Researcher: The target is NifX, a nitrogen fixation protein from Campylobacterales, possibly just one domain of it. The binder is an 85-residue minibinder.

Target sequence: MNNFFKIKIIGNNIKGYAMKVAFATKDLENINDHFGWAKQFAIYEISKDGSSLVEVVKTAEDIEDENSKIESKIEALKGASIVYCEAIGSTAAAKVVQNRIHPMKVTEPTSIQSAISSLKNMLNGNPPPWIKRIVANEGGAL

Starting binder: DDFDIIDKLIDLFQEYLVRFVDIEEDGDEEKEEKLLEELVKEIEKDNEDNPFVKQLVKYVKNSDEPPSEKVLQMHIIALNWLVNQ

Computed backbone of the complex, before any changes:
Amino acid sequence: MNNFFKIKIIGNNIKGYAMKVAFATKDLENINDHFGWAKQFAIYEISKDGSSLVEVVKTAEDIEDENSKIESKIEALKGASIVYCEAIGSTAAAKVVQNRIHPMKVTEPTSIQSAISSLKNMLNGNPPPWIKRIVANEGGAL
Amino acid sequence: DDFDIIDKLIDLFQEYLVRFVDIEEDGDEEKEEKLLEELVKEIEKDNEDNPFVKQLVKYVKNSDEPPSEKVLQMHIIALNWLVNQ
Repeated sequence: MNNFFKIKIIGNNIKGYAMKVAFATKDLENINDHFGWAKQFAIYEISKDGSSLVEVVKTAEDIEDENSKIESKIEALKGASIVYCEAIGSTAAAKVVQNRIHPMKVTEPTSIQSAISSLKNMLNGNPPPWIKRIVANEGGAL
Repeated sequence: DDFDIIDKLIDLFQEYLVRFVDIEEDGDEEKEEKLLEELVKEIEKDNEDNPFVKQLVKYVKNSDEPPSEKVLQMHIIALNWLVNQ
């Protein structure tokens, strides 16, 4: 390990570098629900420096129309940049991306904290231009 | 580099996902096939030698899923690559 990594890095809460990420979850611990069936989403704010649970949103349960169900979930996710789920259909995914939310499907059992660790590692490394645009827009007030 | 290519593909897949879902409601297989050919050309544009691009084109041509599901899968693959590298 080079000496520079032993120097304390003074972390700031960089508000323009945080993003909101939603997780379809039955138990608030694992990404284990289908987007279309999810009754709740855990919403975290994630930055280079840490993460915090900011909201657990409940979705409406008595909507029978499929498009209205999808739109109700999208409204519950307003402000999220990514939604993690176990599964999502193409119709729902199309509506989700139209609202600037990126659907991420897990292919194996994944905890919310594991996904958060991967996102924090990406933010601390060299985030792709897509992510940089998201975090710059969050802090790009005039 | 692969970051820039895959980032552009994510934008492309978002556009085409919406377009495929829209036209699949009509059930017009000719329109779906033509749009898929258009997508393949866009994926290969300036990137046909890239190994990741070659894999995507191979997947599109060999899979028998509806085009919107193919595009969704490609979008997810690209996102996972960018997040988990």

Where is the site?

Modeller: It spans the target helix from Ser90 to Gln98, the strand from His102 to Lys105, and the region around Pro128 and Trp130. The binder faces it with helices 1 and 4. Every residue we discuss from 88 upward is the target's; lower numbers are the binder's. All structures and outcomes here come from prediction, not measurement.

Researcher: In the first round, does predicted binding rise after p.Asp7Asn/p.Leu17Phe/p.Gln85Asn?

Modeller: No, it falls steeply, and no reliable pose emerges. Asp7 had formed a salt bridge with target Arg133, and Leu17 lay against Ala93, Ala94 and Val97, while Gln85 only grazed Asn126. Losing the charge or crowding that helix could each be responsible.

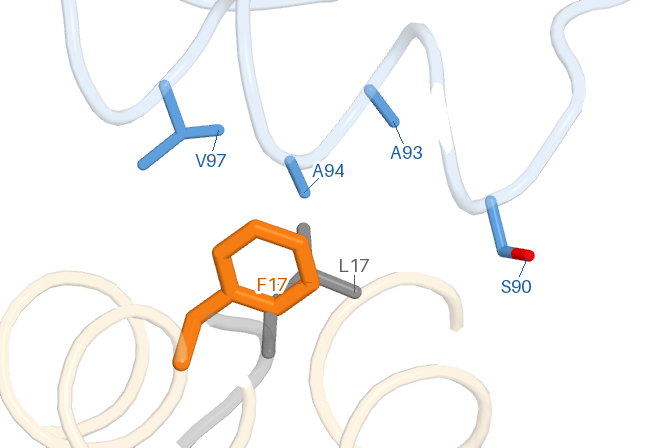
The p.Leu17Phe change by target Ser90, Ala93, Ala94 and Val97, with the old side chain gray, the new orange and the target blue. Dashes in these pictures mark polar contacts in a single prediction; only those that persist from model to model count as bonds in the text.

Researcher: True or false: against the starting design, p.Phe3Tyr/p.Asp4Glu/p.Leu82Ala changes predicted binding very little.

Modeller: True. Tyr3 adds a hydrogen bond to the target's Asn126 backbone, Glu4 makes no lasting contact, and Ala82 still meets Pro128 while also touching Trp130. These shifts bring no net gain, so the starting design stays.

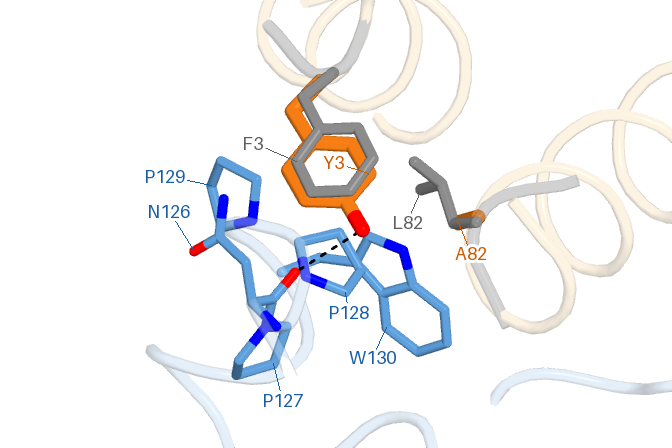
The p.Phe3Tyr and p.Leu82Ala changes beside target Asn126 through Trp130.

Researcher: Would you tag p.Phe3Glu as better, worse or a tie?

Modeller: A predicted tie, so it isn't kept. Phe3 rested on target Asn126 and Pro128, whereas glutamate only brushes Asn126. The ring's packing seems dispensable in this design.

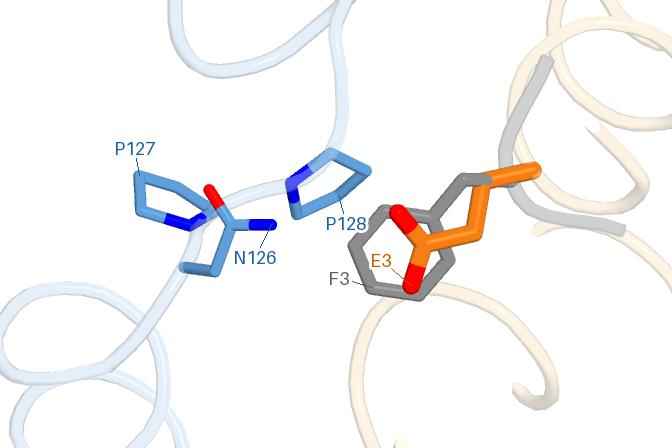
The p.Phe3Glu change beside target Asn126, Pro127 and Pro128.

Researcher: What is your verdict on p.Ser68Gln?

Modeller: Unfavourable; predicted binding drops sharply. Ser68, on helix 4, hydrogen-bonds to target Ser90, but glutamine merely leans on it. Binder Leu17, Val18 and Val21 also lose some packing, suggesting that the longer side chain props the helices apart.

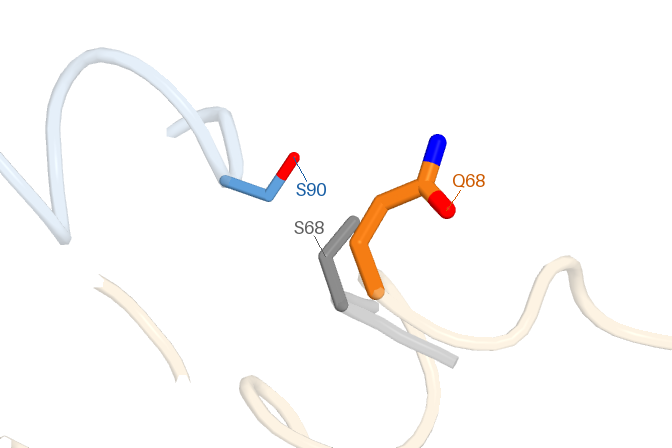
The p.Ser68Gln change next to target Ser90.

Researcher: Hypothetically, would p.Phe3Lys/p.Leu17Asn/p.Leu82Phe make the binder worse or better?

Modeller: Far worse in the prediction, with no trustworthy pose to inspect. Putting polar asparagine where Leu17 covered the target's Ala93, Ala94 and Val97 is a plausible cause, but both other changes affect residues that touched Pro128.

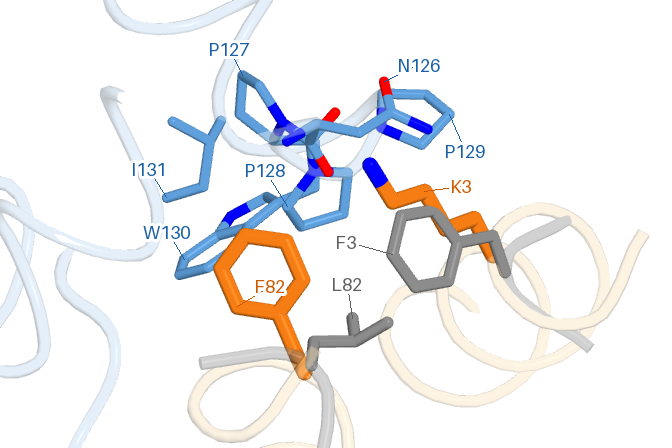
The p.Leu82Phe and p.Phe3Lys changes, laid onto the earlier design's pose, near target Asn126 through Ile131.

Researcher: Does p.Val18Ile/p.Leu72Phe/p.Gln73Glu raise predicted binding?

Modeller: It doesn't; it lowers it greatly. Glu73 gains a salt bridge with target Lys105, but Ile18 loses Ala94, Phe72 loses Ser90, and binder Glu69 gives up its bond to the Ser90 backbone. Added bulk along the target helix may outweigh the new charge pair.

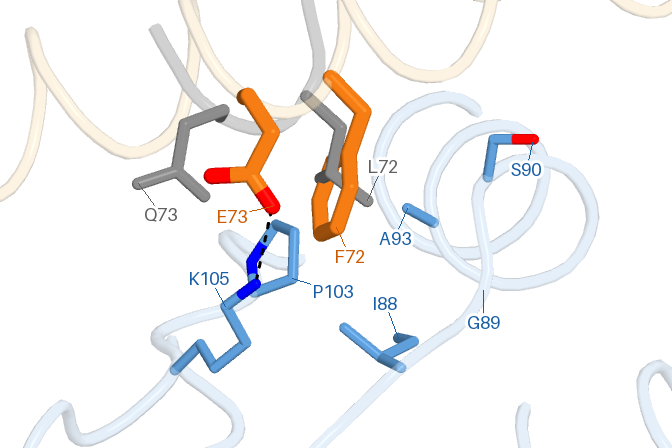
The p.Leu72Phe and p.Gln73Glu changes near target Ile88, Ser90, Ala93 and Lys105.

Researcher: Is binding expected to rise after p.Phe3Met/p.Glu69Asn/p.Gln85Phe?

Modeller: No, it is expected to fall. Glu69 hydrogen-bonded to both the side chain and backbone of target Ser90, which the shorter asparagine scarcely reaches. Met3 keeps only Pro128, and Phe85 finds no stable partner. I suspect the lost Ser90 bonds, though binder Asp11 also loses its salt bridge to Arg133.

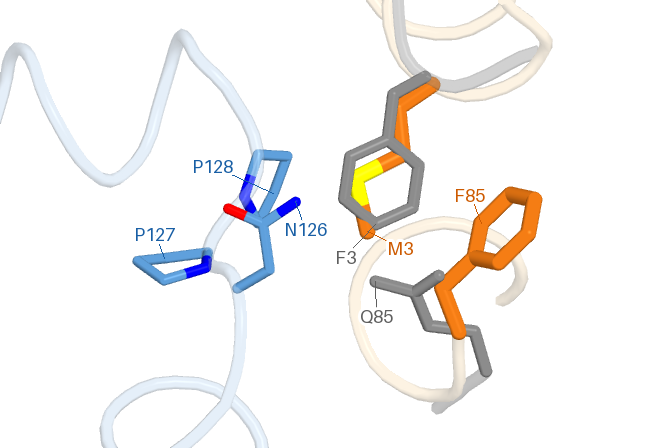
The p.Phe3Met and p.Gln85Phe changes near target Asn126, Pro127 and Pro128.

Researcher: True or false: p.Leu82Asn makes little difference to predicted binding.

Modeller: False; it improves, making this the best design so far. Asparagine, late in helix 4, touches target Pro128 as leucine did, so its own contacts don't explain the gain. Elsewhere, binder Ile10, Leu17 and Leu72 pick up Trp130, Ser90 and Gly89 respectively, while Asp7 loses its bond to the Trp130 backbone. The binder may settle a little differently.

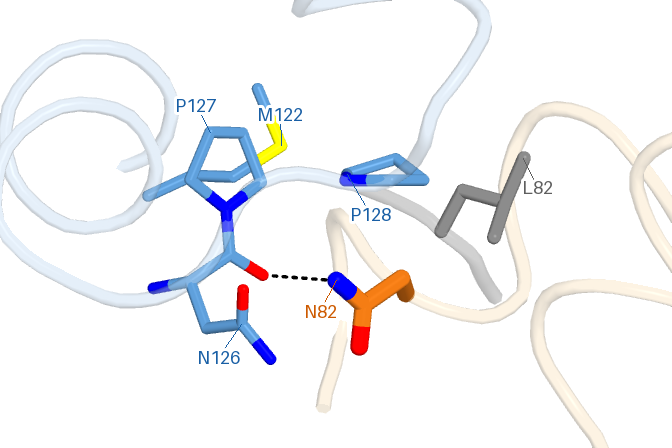
The p.Leu82Asn change beside target Met122, Asn126, Pro127 and Pro128.

Researcher: With Asn82 in place, is p.Val21Glu/p.Leu79Met/p.Asn82Leu better, worse or a tie?

Modeller: The prediction is a tie, so Asn82 stays. Glu21 trades packing against target Ser90 for a hydrogen bond to Thr91. Met79 keeps His102, Met104 and Trp130 but loses Pro103, and Leu82 adds Trp130. Gains and losses may cancel.

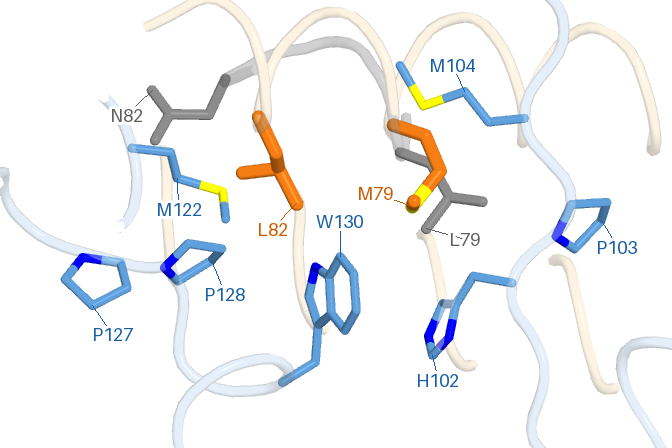
The p.Leu79Met and p.Asn82Leu changes near target His102, Met104, Pro128 and Trp130.

Researcher: How do you judge p.Leu17Met/p.Glu69Gln/p.Leu79Met?

Modeller: Unfavourably; computed binding goes down. Met17 keeps the target's Ala93 and Ala94 but loses Ser90 and Val97. Gln69 has glutamate's length without its charge, and the Ser90 hydrogen bonds vanish. Met79 gains a backbone hydrogen bond with Trp130 and also appeared in the preceding tie, so the other two changes look likelier causes.

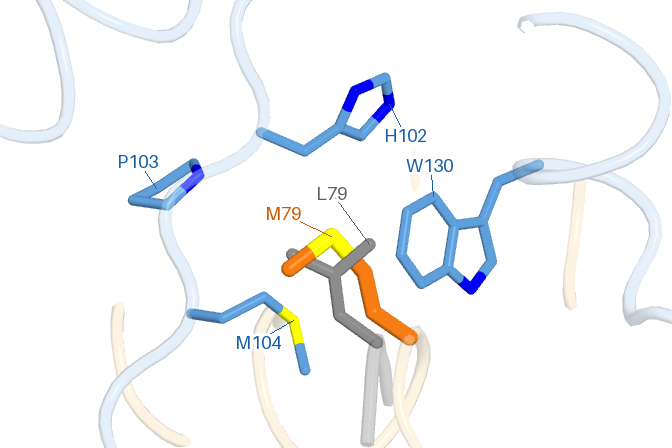
The p.Leu79Met change against target His102, Pro103, Met104 and Trp130.

Researcher: Would p.Leu79Tyr make the binder worse or better?

Modeller: Worse, as modelled. Tyrosine retains leucine's packing against target His102, Pro103, Met104 and Trp130, and adds a hydrogen bond to His102. The contacts don't account for the decline, though a rigid ring may fit less comfortably than a flexible chain.

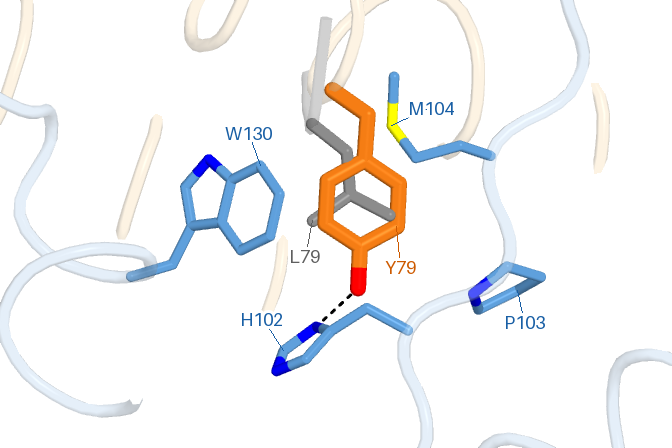
The p.Leu79Tyr change against target His102, Pro103, Met104 and Trp130.

Researcher: Say whether p.Leu72Phe alone raises predicted binding.

Modeller: It doesn't; it lowers it severely. Leucine fits against target Ile88, Gly89, Ser90 and Ala93, whereas phenylalanine loses Gly89 and Ser90. Binder helix 1 sheds contacts too, as if the ring wedges the interface open. This change could be enough to explain the earlier drop when it came with Ile18 and Glu73.

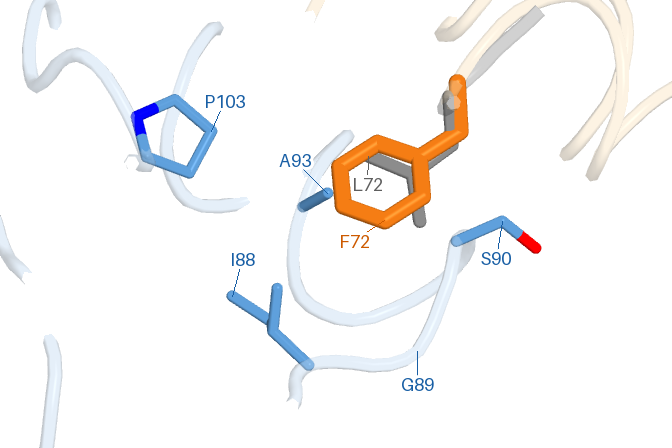
The p.Leu72Phe change near target Ile88, Gly89, Ser90 and Ala93.

Researcher: Does computed binding rise after p.Val18Met?

Modeller: No, it falls a long way. Valine touches target Ala94 and Gln98; methionine keeps only Gln98, and neighbouring binder Leu17 slips off Ser90 and Ala93. A long side chain probably prevents helix 1 from lying close.

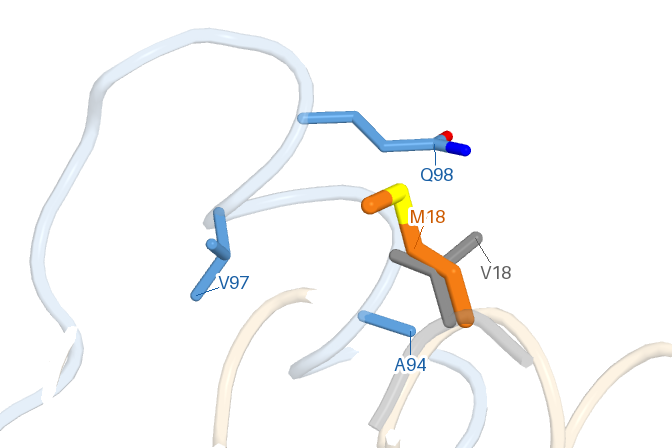
The p.Val18Met change beside target Ala94, Val97 and Gln98.

Researcher: True or false: p.Val18Ile alone leaves predicted binding much as it is.

Modeller: True, and Val18 stays. Isoleucine exchanges target Ala94 for Val97 and keeps Gln98. Binder Gln14 loses its hydrogen bond to His102, but Leu17 holds its contacts. A compact, branched side chain seems to be what matters here.

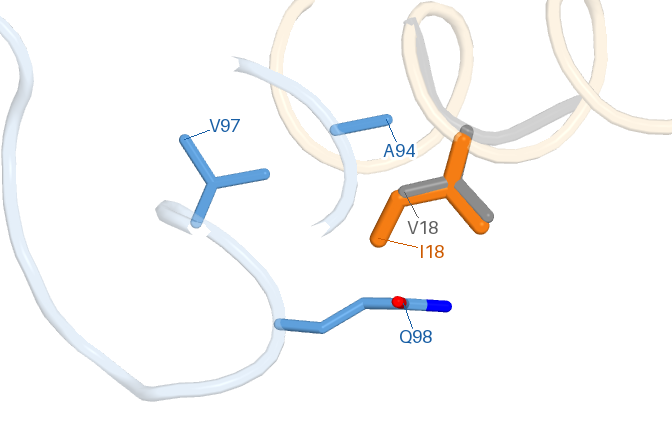
The p.Val18Ile change beside target Ala94, Val97 and Gln98.

Researcher: Better, worse or a tie for p.Leu17Val?

Modeller: Much worse in the prediction, which finds no dependable pose. Leucine spans target Ser90, Ala93, Ala94 and Val97. Valine is also hydrophobic, but shorter and less suited to a helix, so shape and reach appear to count as well.

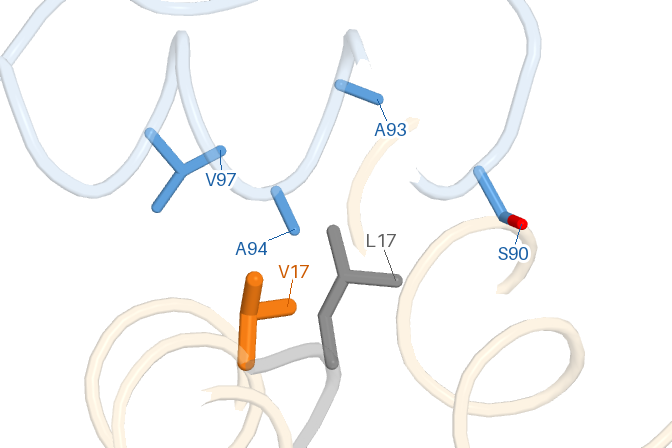
The p.Leu17Val change by target Ser90, Ala93, Ala94 and Val97.

Researcher: What verdict does p.Phe3Ile/p.Val21Ala/p.Asn50Ile get?

Modeller: Unfavourable; modelled binding declines. Val21 covered target Ser90, Thr91 and Ala94, while alanine hardly reaches Ala94, and binder Leu17 and Val18 loosen too. Ile3 keeps only Pro129, and position 50, in a loop, has no steady contact either way. A gap left at 21 is a plausible cause, but isn't isolated.

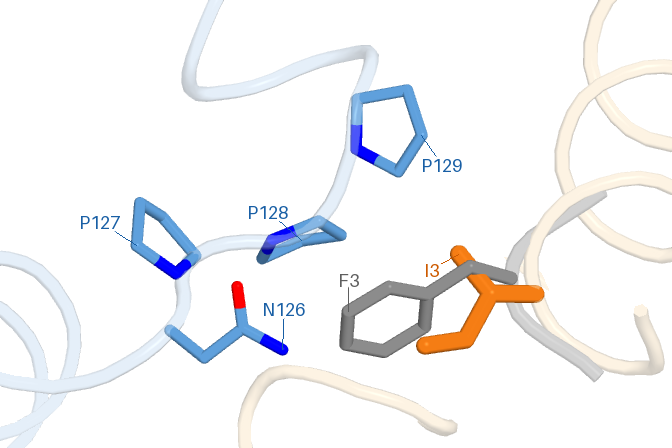
The p.Phe3Ile change beside target Asn126 through Pro129.

Researcher: Would p.Asp11Glu/p.Gln14Leu/p.Glu69Ser help or hurt?

Modeller: It is predicted to hurt badly. Position 11 only skims target Arg133 before and after. Leu14 keeps Val97 but cannot hydrogen-bond to His102, and Ser69 forfeits the Ser90 bonds. Losing those bonds again accompanies a decline, though always alongside other changes.

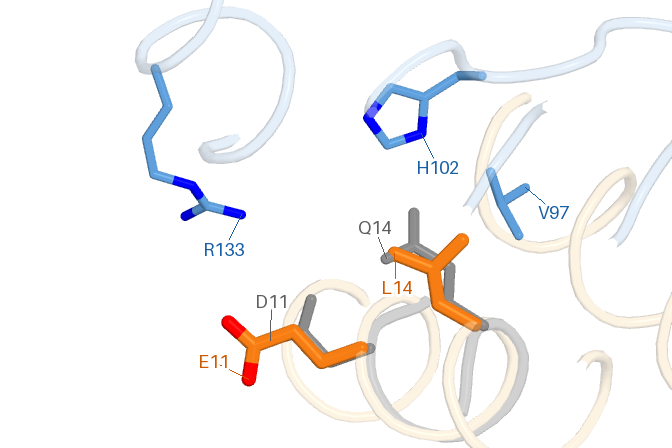
The p.Gln14Leu and p.Asp11Glu changes near target Val97, His102 and Arg133.

Researcher: Does p.Phe3Tyr/p.Asn80Gln/p.Val83Ile raise predicted binding?

Modeller: It does, and all three carry forward in the best design so far. Tyr3 keeps the ring's packing and hydrogen-bonds to the target's Asn126 backbone. Gln80 reaches further than asparagine, resting on Met104 and bonding to the Lys105 backbone. Ile83 leaves Met104 for hydrophobic Leu119, Met122 and Trp130. Extra reach on helix 4 may help, but the credit can't be divided.

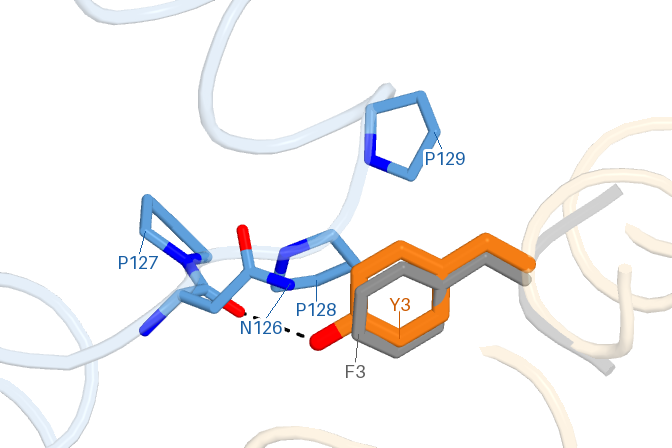
The p.Phe3Tyr change beside target Asn126 through Pro129.

Researcher: From that design, does predicted binding rise after p.Gln14Ser/p.Leu79Lys/p.Asn82Leu?

Modeller: Yes, it rises, and these changes are kept. Lys79 preserves packing with target His102, Met104 and Trp130, presumably through its hydrocarbon stem, and adds a hydrogen bond to the Pro103 backbone. Leu82 adds Trp130, and binder Asp7 regains its bond to that residue's backbone. Against that, Ser14 largely lets go of Val97, Gln80 loses its Lys105 bond and Ile83 loses Leu119. Only the combination can be credited.

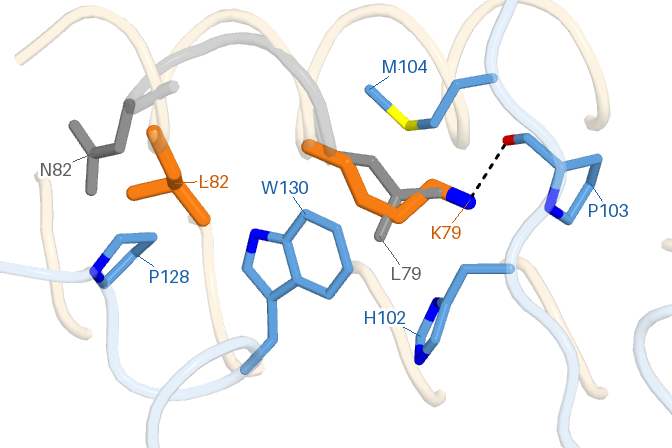
The p.Leu79Lys and p.Asn82Leu changes near target His102, Pro103, Met104, Pro128 and Trp130.

Researcher: Which design is best overall?

Modeller: That last one, predicted to bind far better than the start, with a confidently modelled interface. It carries p.Phe3Tyr/p.Gln14Ser/p.Leu79Lys/p.Asn80Gln/p.Val83Ile, with position 82 back to leucine.

Final binder: DDYDIIDKLIDLFSEYLVRFVDIEEDGDEEKEEKLLEELVKEIEKDNEDNPFVKQLVKYVKNSDEPPSEKVLQMHIIAKQWLINQ

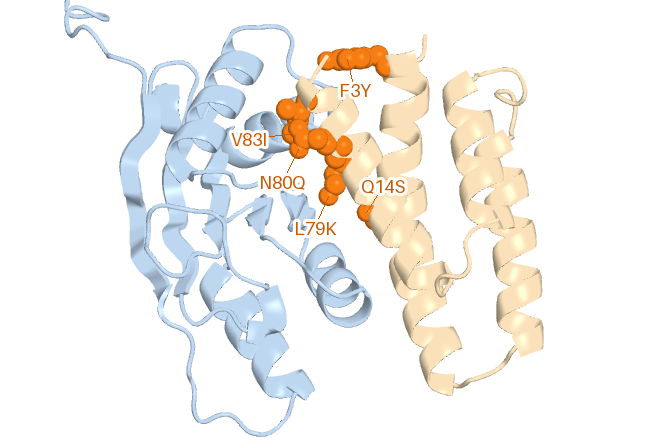
The final complex, with the target pale blue, the binder pale orange and side chains that differ from the start as orange spheres.

Researcher: So what does this target want from a binder?

Modeller: The predictions favour a close fit along the target helix from Ser90 to Gln98: leucine at binder positions 17 and 72, valine or isoleucine at 18, and valine at 21. They favour Ser68 and Glu69 as hydrogen-bond partners for target Ser90.

Around the target strand and Trp130, they favour a flexible chain at 79, with lysine in the best combination, alongside Gln80 and Ile83. Binder Ile10 lies against Trp130 and Asp7 pairs with Arg133, though neither is tested alone. Positions 3 and 82 look more tolerant, and the better choice at 82 may depend on the surrounding residues.

They disfavour rings at 72 and 79, methionine at 18, glutamine at 68 and shortening Leu17. Replacing Glu69 looks risky too. An added hydrogen bond or salt bridge does not ensure better predicted binding, especially when the packing around target Ser90 and Ala94 is disturbed.